Biochemist: A binder has to cover greasy side chains while satisfying the backbone groups and charges around them that would otherwise be solvated. How does a nanobody manage that on the bacterial large ribosomal subunit protein uL23?

The target sequence is: MSKLAQDIIIRPIISEASMDGMADRKYSFEVAKDANKIEIANAVEKLFNVKVKKVNTVNCKGKLRRYGMYQGYTSSWKKAIVTLTADSKTIEFFDGLM

The starting nanobody is: EVQLVESGGGLVQPGRSLTLSCAASGFLVRNALMGWYRQAPGKQRELVAAITDESIVYADSVKGRFTISRDNAKNSIYLQMNSLRPEDTALYYCAALVMMEGAKTYWGQGTQVTVSS

This is the structural model for those sequences.
């Protein structure tokens, strides 16, 4: 049973680092922790109507947060860095960043 | 039906402030990548600020002067523009990347900001 593309691709990640990668047709997303690279690539192609060249994933640690008088880490999460092919269309929202 | 409606533009003197508002309908702003773009005459449209649930970015030209914010209860985003300069003169657009079954970028009609002596 396959997941829906919107269940695999949780949200785009914007940061100074992700913006720097957009010149190289790289886009960063938070993705489902159990998603593999093939599922991520297919989901991005379906959602954005683009052509994916490769996917790199990163397991990211949670952040230290204060909860009243206690401290703890937020949940870990998975980041995907998706590289589009040279002949792919871009993602329109990000065109002003390139 | 997705709609983005900007307001708050106007004519102001250099050094003054304005607050732009963008009211969204047809989707929840907390679930979208939202942003403010601007376009001056004869120039390409450029990002001013963007906001997600987790992060905010600004164009270098506005860092320290502009603040983007989100009000999930009003389903709106805002751009607080302080220390305005003549080079901030532009048509300002609200933009949204909405991720449903297909991801799509939506644009508002724009609100004019003019900074002049």
């Amino acid at each position: 049973m396959s997941k829906l593309a919107q269940d695999i691709i949780i949200r785009p990640i914007i940061s100074e680092a992700s913006m720097d990668g957009m010149a190289d047709r790289k886009y960063s997303f938070e993705v489902a922790k159990d998603a593999n690279k093939i599922e991520i690539a297919n989901a991005v192609e379906k959602l954005f109507n683009v052509k994916v060249k490769k996917v790199n994933t990163v397991n990211c640690k949670g952040k230290l947060r204060r909860y009243g008088m206690y401290q703890g880490y937020t949940s870990s999460w998975k980041k995907a860095i998706v590289t589009l092919t040279a002949d792919s269309k871009t993602i329109e929202f990000f065109d002003g960043l390139m | 039906e997705v709609q983005l409606v900007e307001s708050g533009g106007g004519l102001v003197q250099p050094g003054r402030s304005l607050t732009l508002s963008c009211a969204a309908s047809g989707f929840l702003v907390r679930n979208a990548l939202m942003g403010w773009y601007r376009q001056a005459p004869g120039k390409q449209r450029e990002l001013v600020a963007a906001i997600t649930d987790e992060s905010i970015v600004y164009a270098d030209s506005v860092k320290g002067r502009f603040t983007i914010s989100r009000d999930n209860a009003k389903n709106s985003i805002y751009l607080q523009m302080n220390s305005l300069r003549p080079e901030d003169t532009a048509l300002y657009y609200c933009a949204a990347l909405v991720m449903m079954e297909g991801a799509k970028t939506y644009w508002g009609q724009g609100t004019q900001v003019t900074v002049s002596s």

Structural biologist: All structures here are models, and every verdict on binding is a prediction drawn from scoring them. Numbering is sequential along each chain and follows no antibody scheme. At the start, the nanobody's three CDR loops and part of its framework cover target Pro12, Ile14, Phe48, Phe93 and Phe94, with polar links to target Glu16 and Glu92. Each design is compared with the parent sequence, meaning the best so far, and a mutation carries forward only if it improves on that.

Biochemist: What does Ala103 to Gly do in CDR3?

Structural biologist: It roughly ties with the parent sequence. Ala103 rests against target Leu47 and Phe48 and shares a backbone hydrogen bond with that leucine, whereas glycine only grazes both. The contacts don't explain why this loss is tolerated.

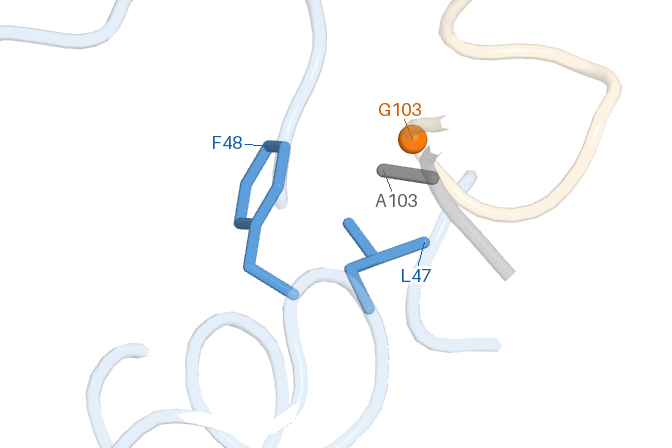
Ala103 to Gly beside target Leu47 and Phe48, with the old side chain gray, the new one orange and target residues blue. Only one of the repeated predictions is pictured each time, with dashes for its possible hydrogen bonds; a bond that most other predictions lack is treated as absent in the text.

Biochemist: And Leu97 to Ile, in the same loop?

Structural biologist: That design underperforms in silico. Leucine reaches target Phe48, Phe93 and Phe94, but isoleucine loses Phe48. Both are hydrophobic, so the likely cause is shape: branching nearer the backbone leaves less bulk at the tip.

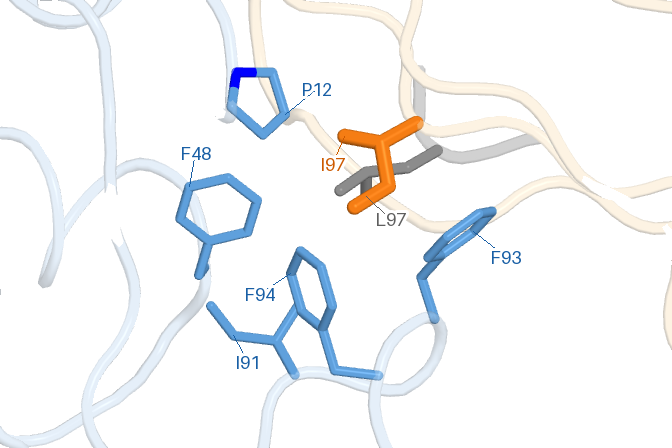
Binder Leu97 to Ile, with target Pro12, Phe48, Ile91, Phe93 and Phe94.

Biochemist: What about Ala95 to Ile, at the base of CDR3?

Structural biologist: It outperforms the parent sequence in silico and is kept. Both residues contact target Phe93, and the larger one probably fills the space beside the ring better. Elsewhere, binder Ala50 gains contact with Phe93, and Tyr37 gains a hydrogen bond to the backbone of target Gly96. In exchange, binder Leu97 leaves target Phe94, and Thr105 loses its hydrogen bond to the Phe93 backbone.

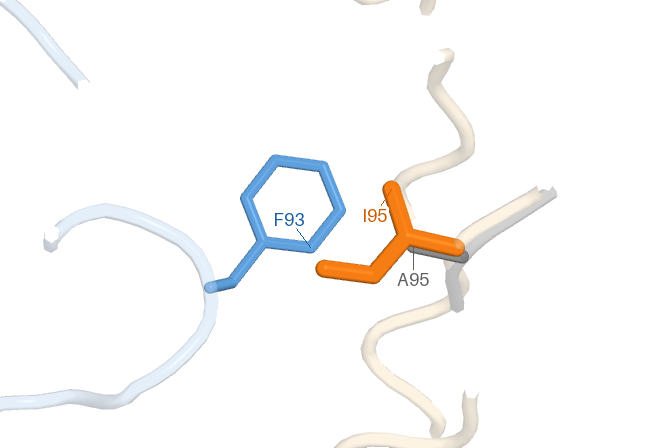
Ala95 to Ile, next to target Phe93.

Biochemist: How does Thr105 to Lys fare in CDR3?

Structural biologist: By the score it is far inferior. Threonine lies against target Glu92, while lysine hydrogen-bonds to that residue's backbone and leans on Phe93, with no salt bridge. The disturbance seems to spread: binder Ala50 loses target Phe93, binder Leu97 loses Phe48, and Ala103 loses its backbone bond to target Leu47.

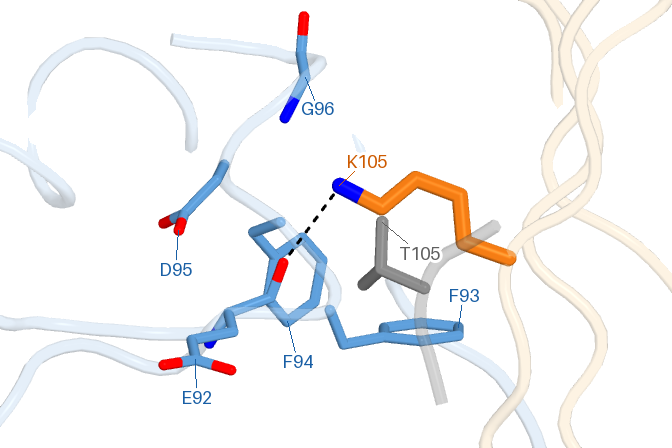
Thr105 to Lys, with the target stretch from Glu92 to Gly96.

Biochemist: What happens with Asp53 to Tyr in CDR2?

Structural biologist: The score is essentially unchanged. Neither residue holds a lasting contact with the target, so the aromatic ring apparently finds nothing to cover.

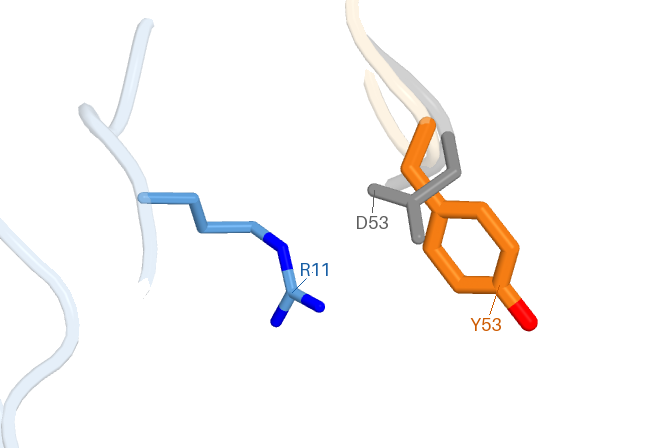
Asp53 to Tyr, shown with target Arg11.

Biochemist: And Met100 to Gly in CDR3?

Structural biologist: The two are about level in silico. Methionine only brushes target Gln6, and glycine brushes Gln6 and Leu47, suggesting that the long side chain contributes little.

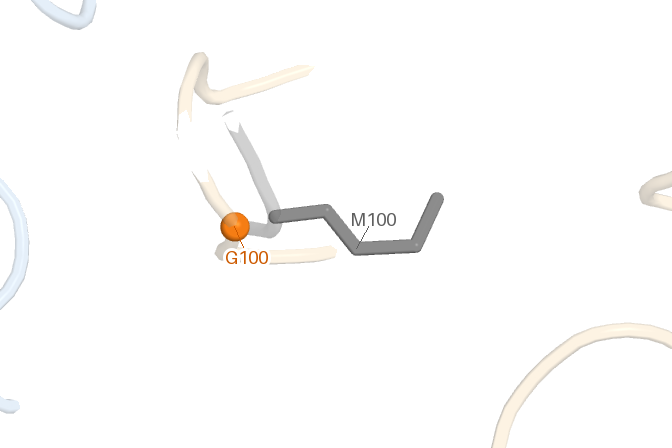
Met100 to Gly, with no target residue close enough to draw.

Biochemist: What does Asp53 to Glu do?

Structural biologist: It makes no real difference to the score. Glutamate carries the same charge farther out but, like aspartate, finds no steady partner on the target.

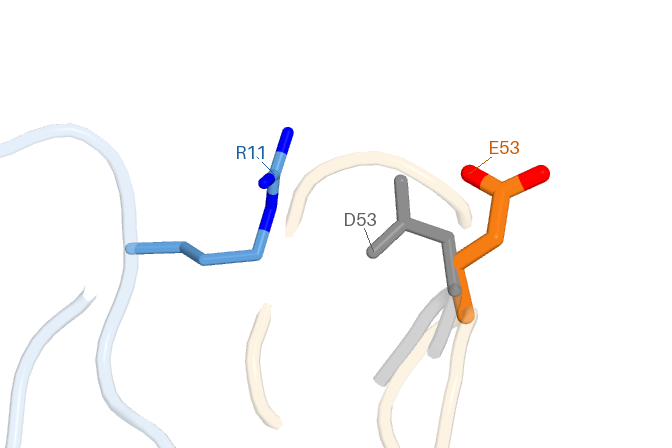
Asp53 to Glu, shown with target Arg11.

Biochemist: In CDR1, what about Leu33 to His?

Structural biologist: It underperforms badly in silico. Leucine sits among target Pro12, Ile14, Phe93 and Phe94, and with histidine the nanobody cannot be placed reliably. There are no new contacts to interpret, but a flat, polar ring plausibly suits this oily cluster poorly.

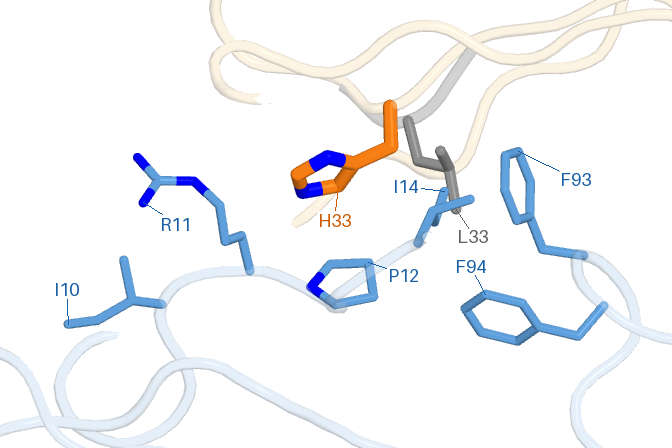
Leu33 to His, with target residues including Pro12, Ile14, Phe93 and Phe94.

Biochemist: How about Ser55 to Ile in CDR2?

Structural biologist: This design is far inferior by the score. Serine hydrogen-bonds to the backbone of target Ile14, while the isoleucine variant yields no trustworthy arrangement of the complex. From this design alone, either the missing hydroxyl or the added bulk could be responsible.

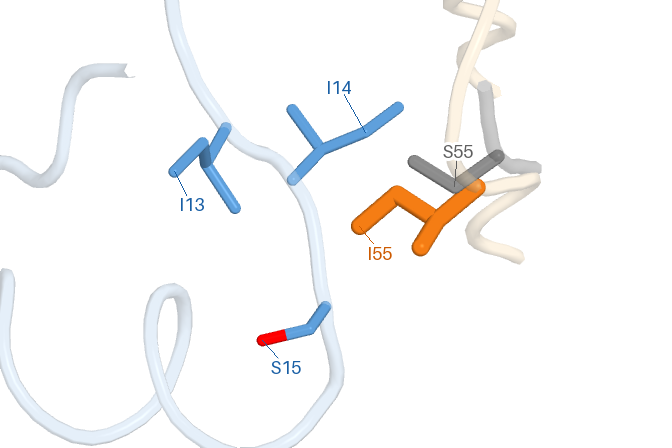
Ser55 to Ile, laid onto the parent's pose beside target Ile13, Ile14 and Ser15.

Biochemist: And Ser55 to Ala?

Structural biologist: It about matches the parent sequence. Alanine gives up the hydrogen bond and nestles against target Ile14 instead. The hydroxyl therefore looks dispensable, which points to branched bulk as isoleucine's problem. Serine stays.

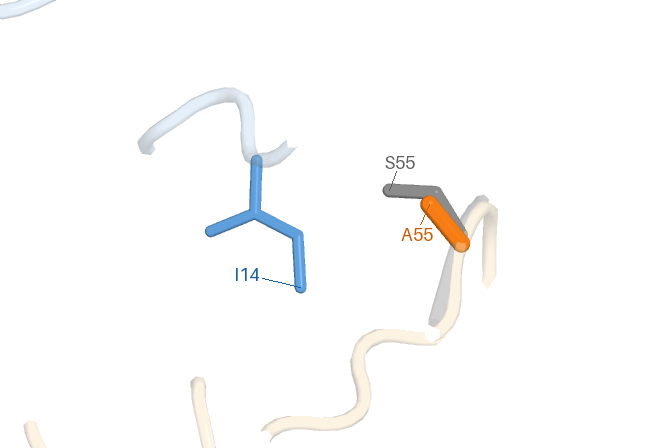
Ser55 to Ala, next to target Ile14.

Biochemist: What comes of Met34 to Tyr in CDR1?

Structural biologist: In silico, it underperforms. Either residue only skims target Phe93, and binder Met99 even gains contact with target Arg11, so the contacts don't account for it. This position usually faces the nanobody's core, where tyrosine may fit poorly.

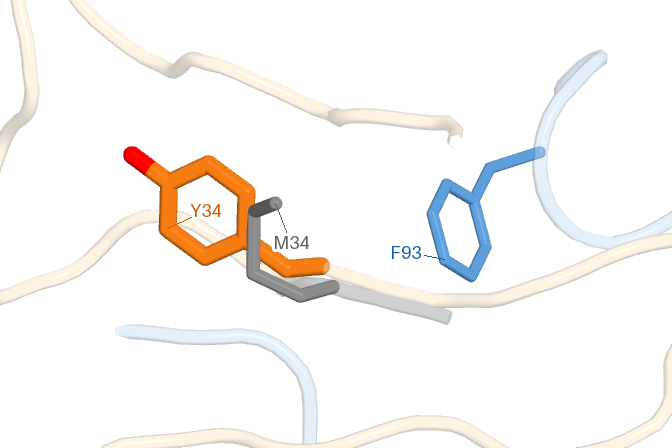
Met34 to Tyr, shown with target Phe93.

Biochemist: What about Thr105 to Ile?

Structural biologist: It is inferior by the score, though less severely than lysine. Isoleucine keeps the contact with target Glu92 and adds Phe93, so extra packing is no guarantee of improvement. Both results would fit a preference for a small polar residue here.

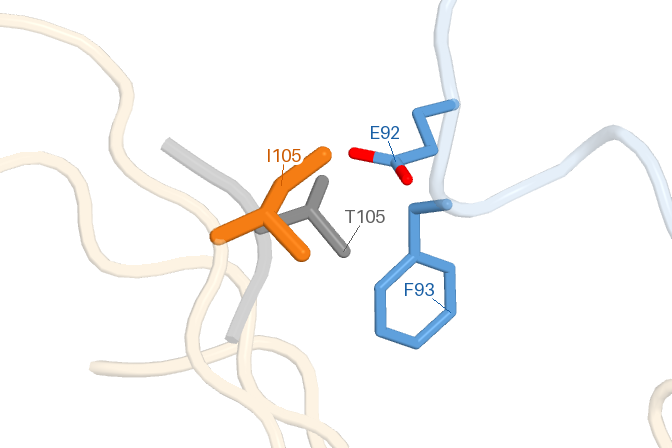
Thr105 to Ile, beside target Glu92 and Phe93.

Biochemist: How does Ile56 to Trp do in CDR2?

Structural biologist: It comes out about even. Both residues make only glancing contact with target Ile14, so the large ring probably points away from the interface.

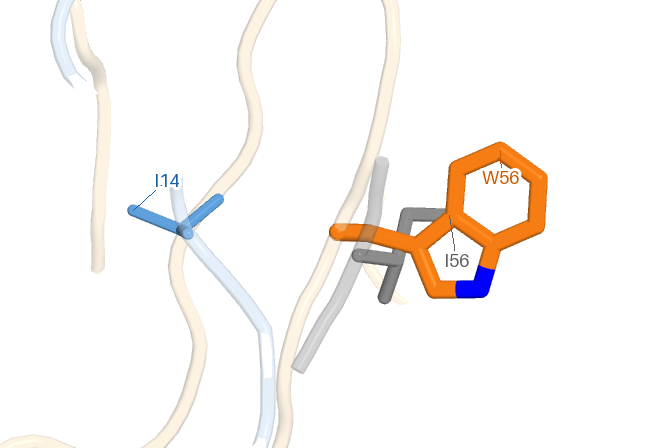
Ile56 to Trp, shown with target Ile14.

Biochemist: And Ile95 to Phe?

Structural biologist: That underperforms by a wide margin in silico. Isoleucine sits against target Phe93, but phenylalanine leaves the model without a dependable binding position. Since isoleucine also beats alanine, the space seems to suit a medium aliphatic group and to be too tight for a ring.

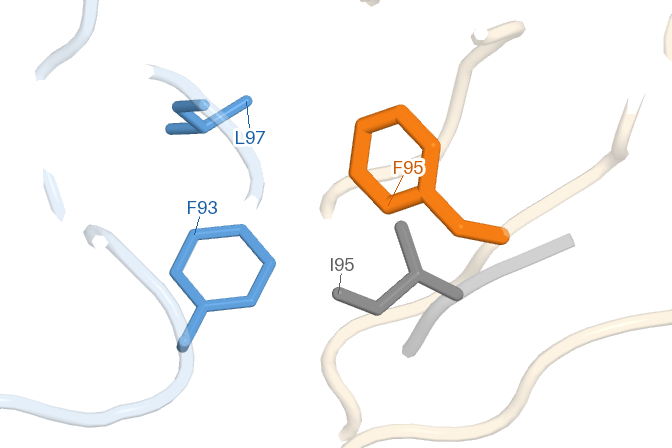
Ile95 to Phe, with target Phe93 and Leu97.

Biochemist: What does Gly102 to Ile do in CDR3?

Structural biologist: The design is superior by the score and becomes the parent sequence. Glycine lightly touches target Leu47, and isoleucine lightly touches both Lys46 and Leu47, while binder Met99 loses target Phe48. Those changes hardly explain the gain. Replacing a flexible glycine might steady the loop, but that is conjecture.

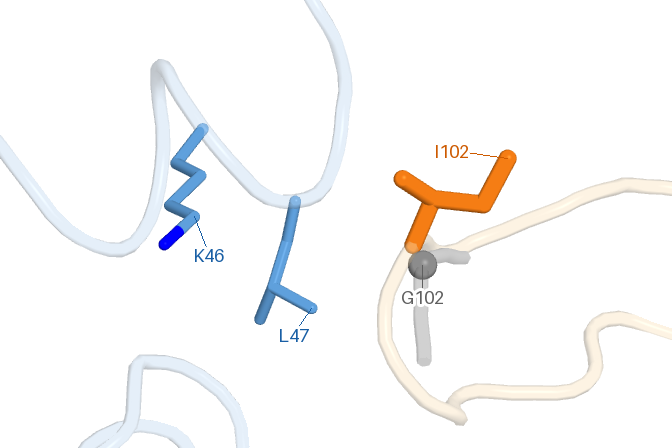
Gly102 to Ile, near target Lys46 and Leu47.

Biochemist: What about Thr52 to Ile in CDR2?

Structural biologist: It outperforms the parent sequence in silico and carries forward. Threonine contacts only target Ile14, while isoleucine spans Arg11, Pro12 and Ile14, so trading a hydroxyl for hydrocarbon probably extends the nonpolar seal. Binder Leu47 gains a backbone hydrogen bond with target Gly96, and binder Met99 regains Phe48. Binder Ser55 exchanges its hydrogen bond to Ile14 for packing.

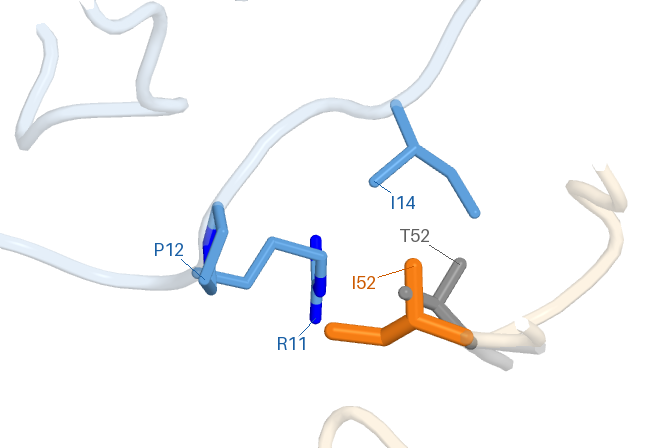
Thr52 to Ile, with target Arg11, Pro12 and Ile14.

Biochemist: And its neighbor, Ile51 to Phe?

Structural biologist: By the score, that is far inferior. A faint contact with target Ile14 becomes a faint one with Phe93. Binder Leu33 and Ser55 both lose Ile14, and binder Leu47 trades its bond with target Gly96 for packing. Binder Ile52 and Leu97 pick up target Phe93 and Phe94, respectively. The ring may distort the nanobody enough to tip it away from Ile14.

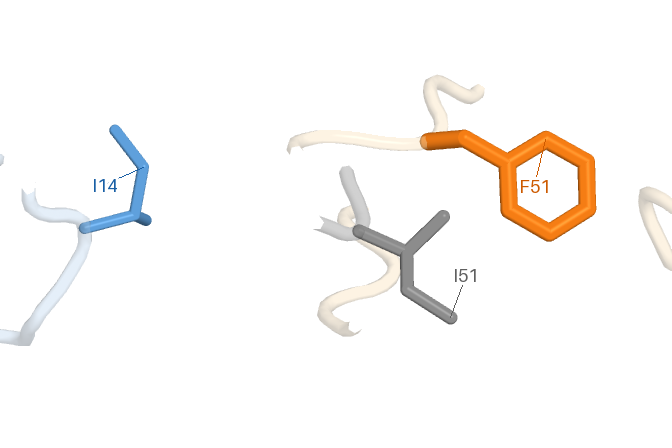
Ile51 to Phe, shown with target Ile14.

Biochemist: How does Met100 to Gly fare in the current parent sequence?

Structural biologist: It is again about level in silico, so methionine stays. Both residues merely graze target Gln6 and Leu47, consistent with a peripheral position.

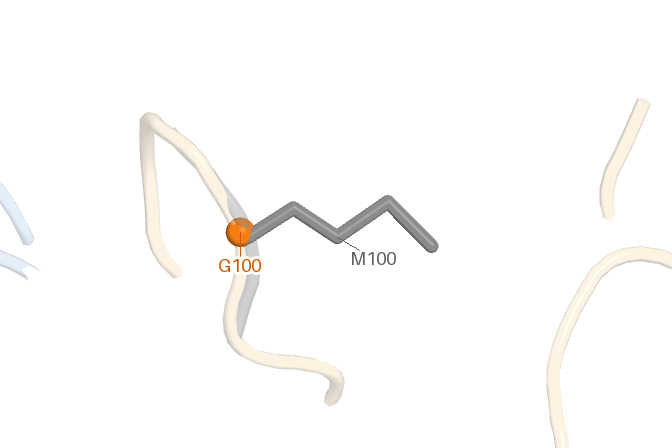
Met100 to Gly in this parent sequence, with no target residue near enough to draw.

Biochemist: Which design ranks highest overall?

Structural biologist: The one combining Ala95 to Ile, Gly102 to Ile and Thr52 to Ile. It far outperforms the starting nanobody in silico, and its interface is predicted with confidence.

Its sequence is: EVQLVESGGGLVQPGRSLTLSCAASGFLVRNALMGWYRQAPGKQRELVAAIIDESIVYADSVKGRFTISRDNAKNSIYLQMNSLRPEDTALYYCIALVMMEIAKTYWGQGTQVTVSS

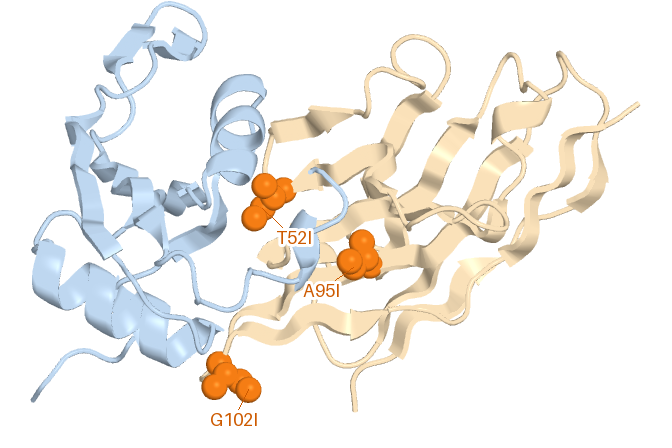
The final complex, with the target pale blue, the binder pale orange and the side chains that differ from the start as orange spheres.

Biochemist: So what does this target want from a binder?

Structural biologist: The predictions favor well-fitted aliphatic side chains over its hydrophobic patch. Binder Leu33 bridges target Pro12, Ile14, Phe93 and Phe94, while binder Ile95 and Leu97 meet Phe93. Binder Leu97 and Met99 cover Phe48, and Ile52 and Val57 cover Ile14. Isoleucine is also favored at binder position 102, for unclear reasons.

Around that center, binder Tyr37, Leu47 and Ala103 hydrogen-bond to the target backbone, and Trp107 to target Glu92. Binder Glu54 and Lys63 form salt bridges with target Arg65 and Glu16, respectively, although no mutation tests those pairs.

On the binder, the predictions favor a small residue at 55, threonine at 105 and leucine over isoleucine at 97. They disfavor histidine at 33 and the aromatic replacements at 34, 51 and 95. Positions 53, 56, 100 and 103 tolerate the changes tried, without any clear gain.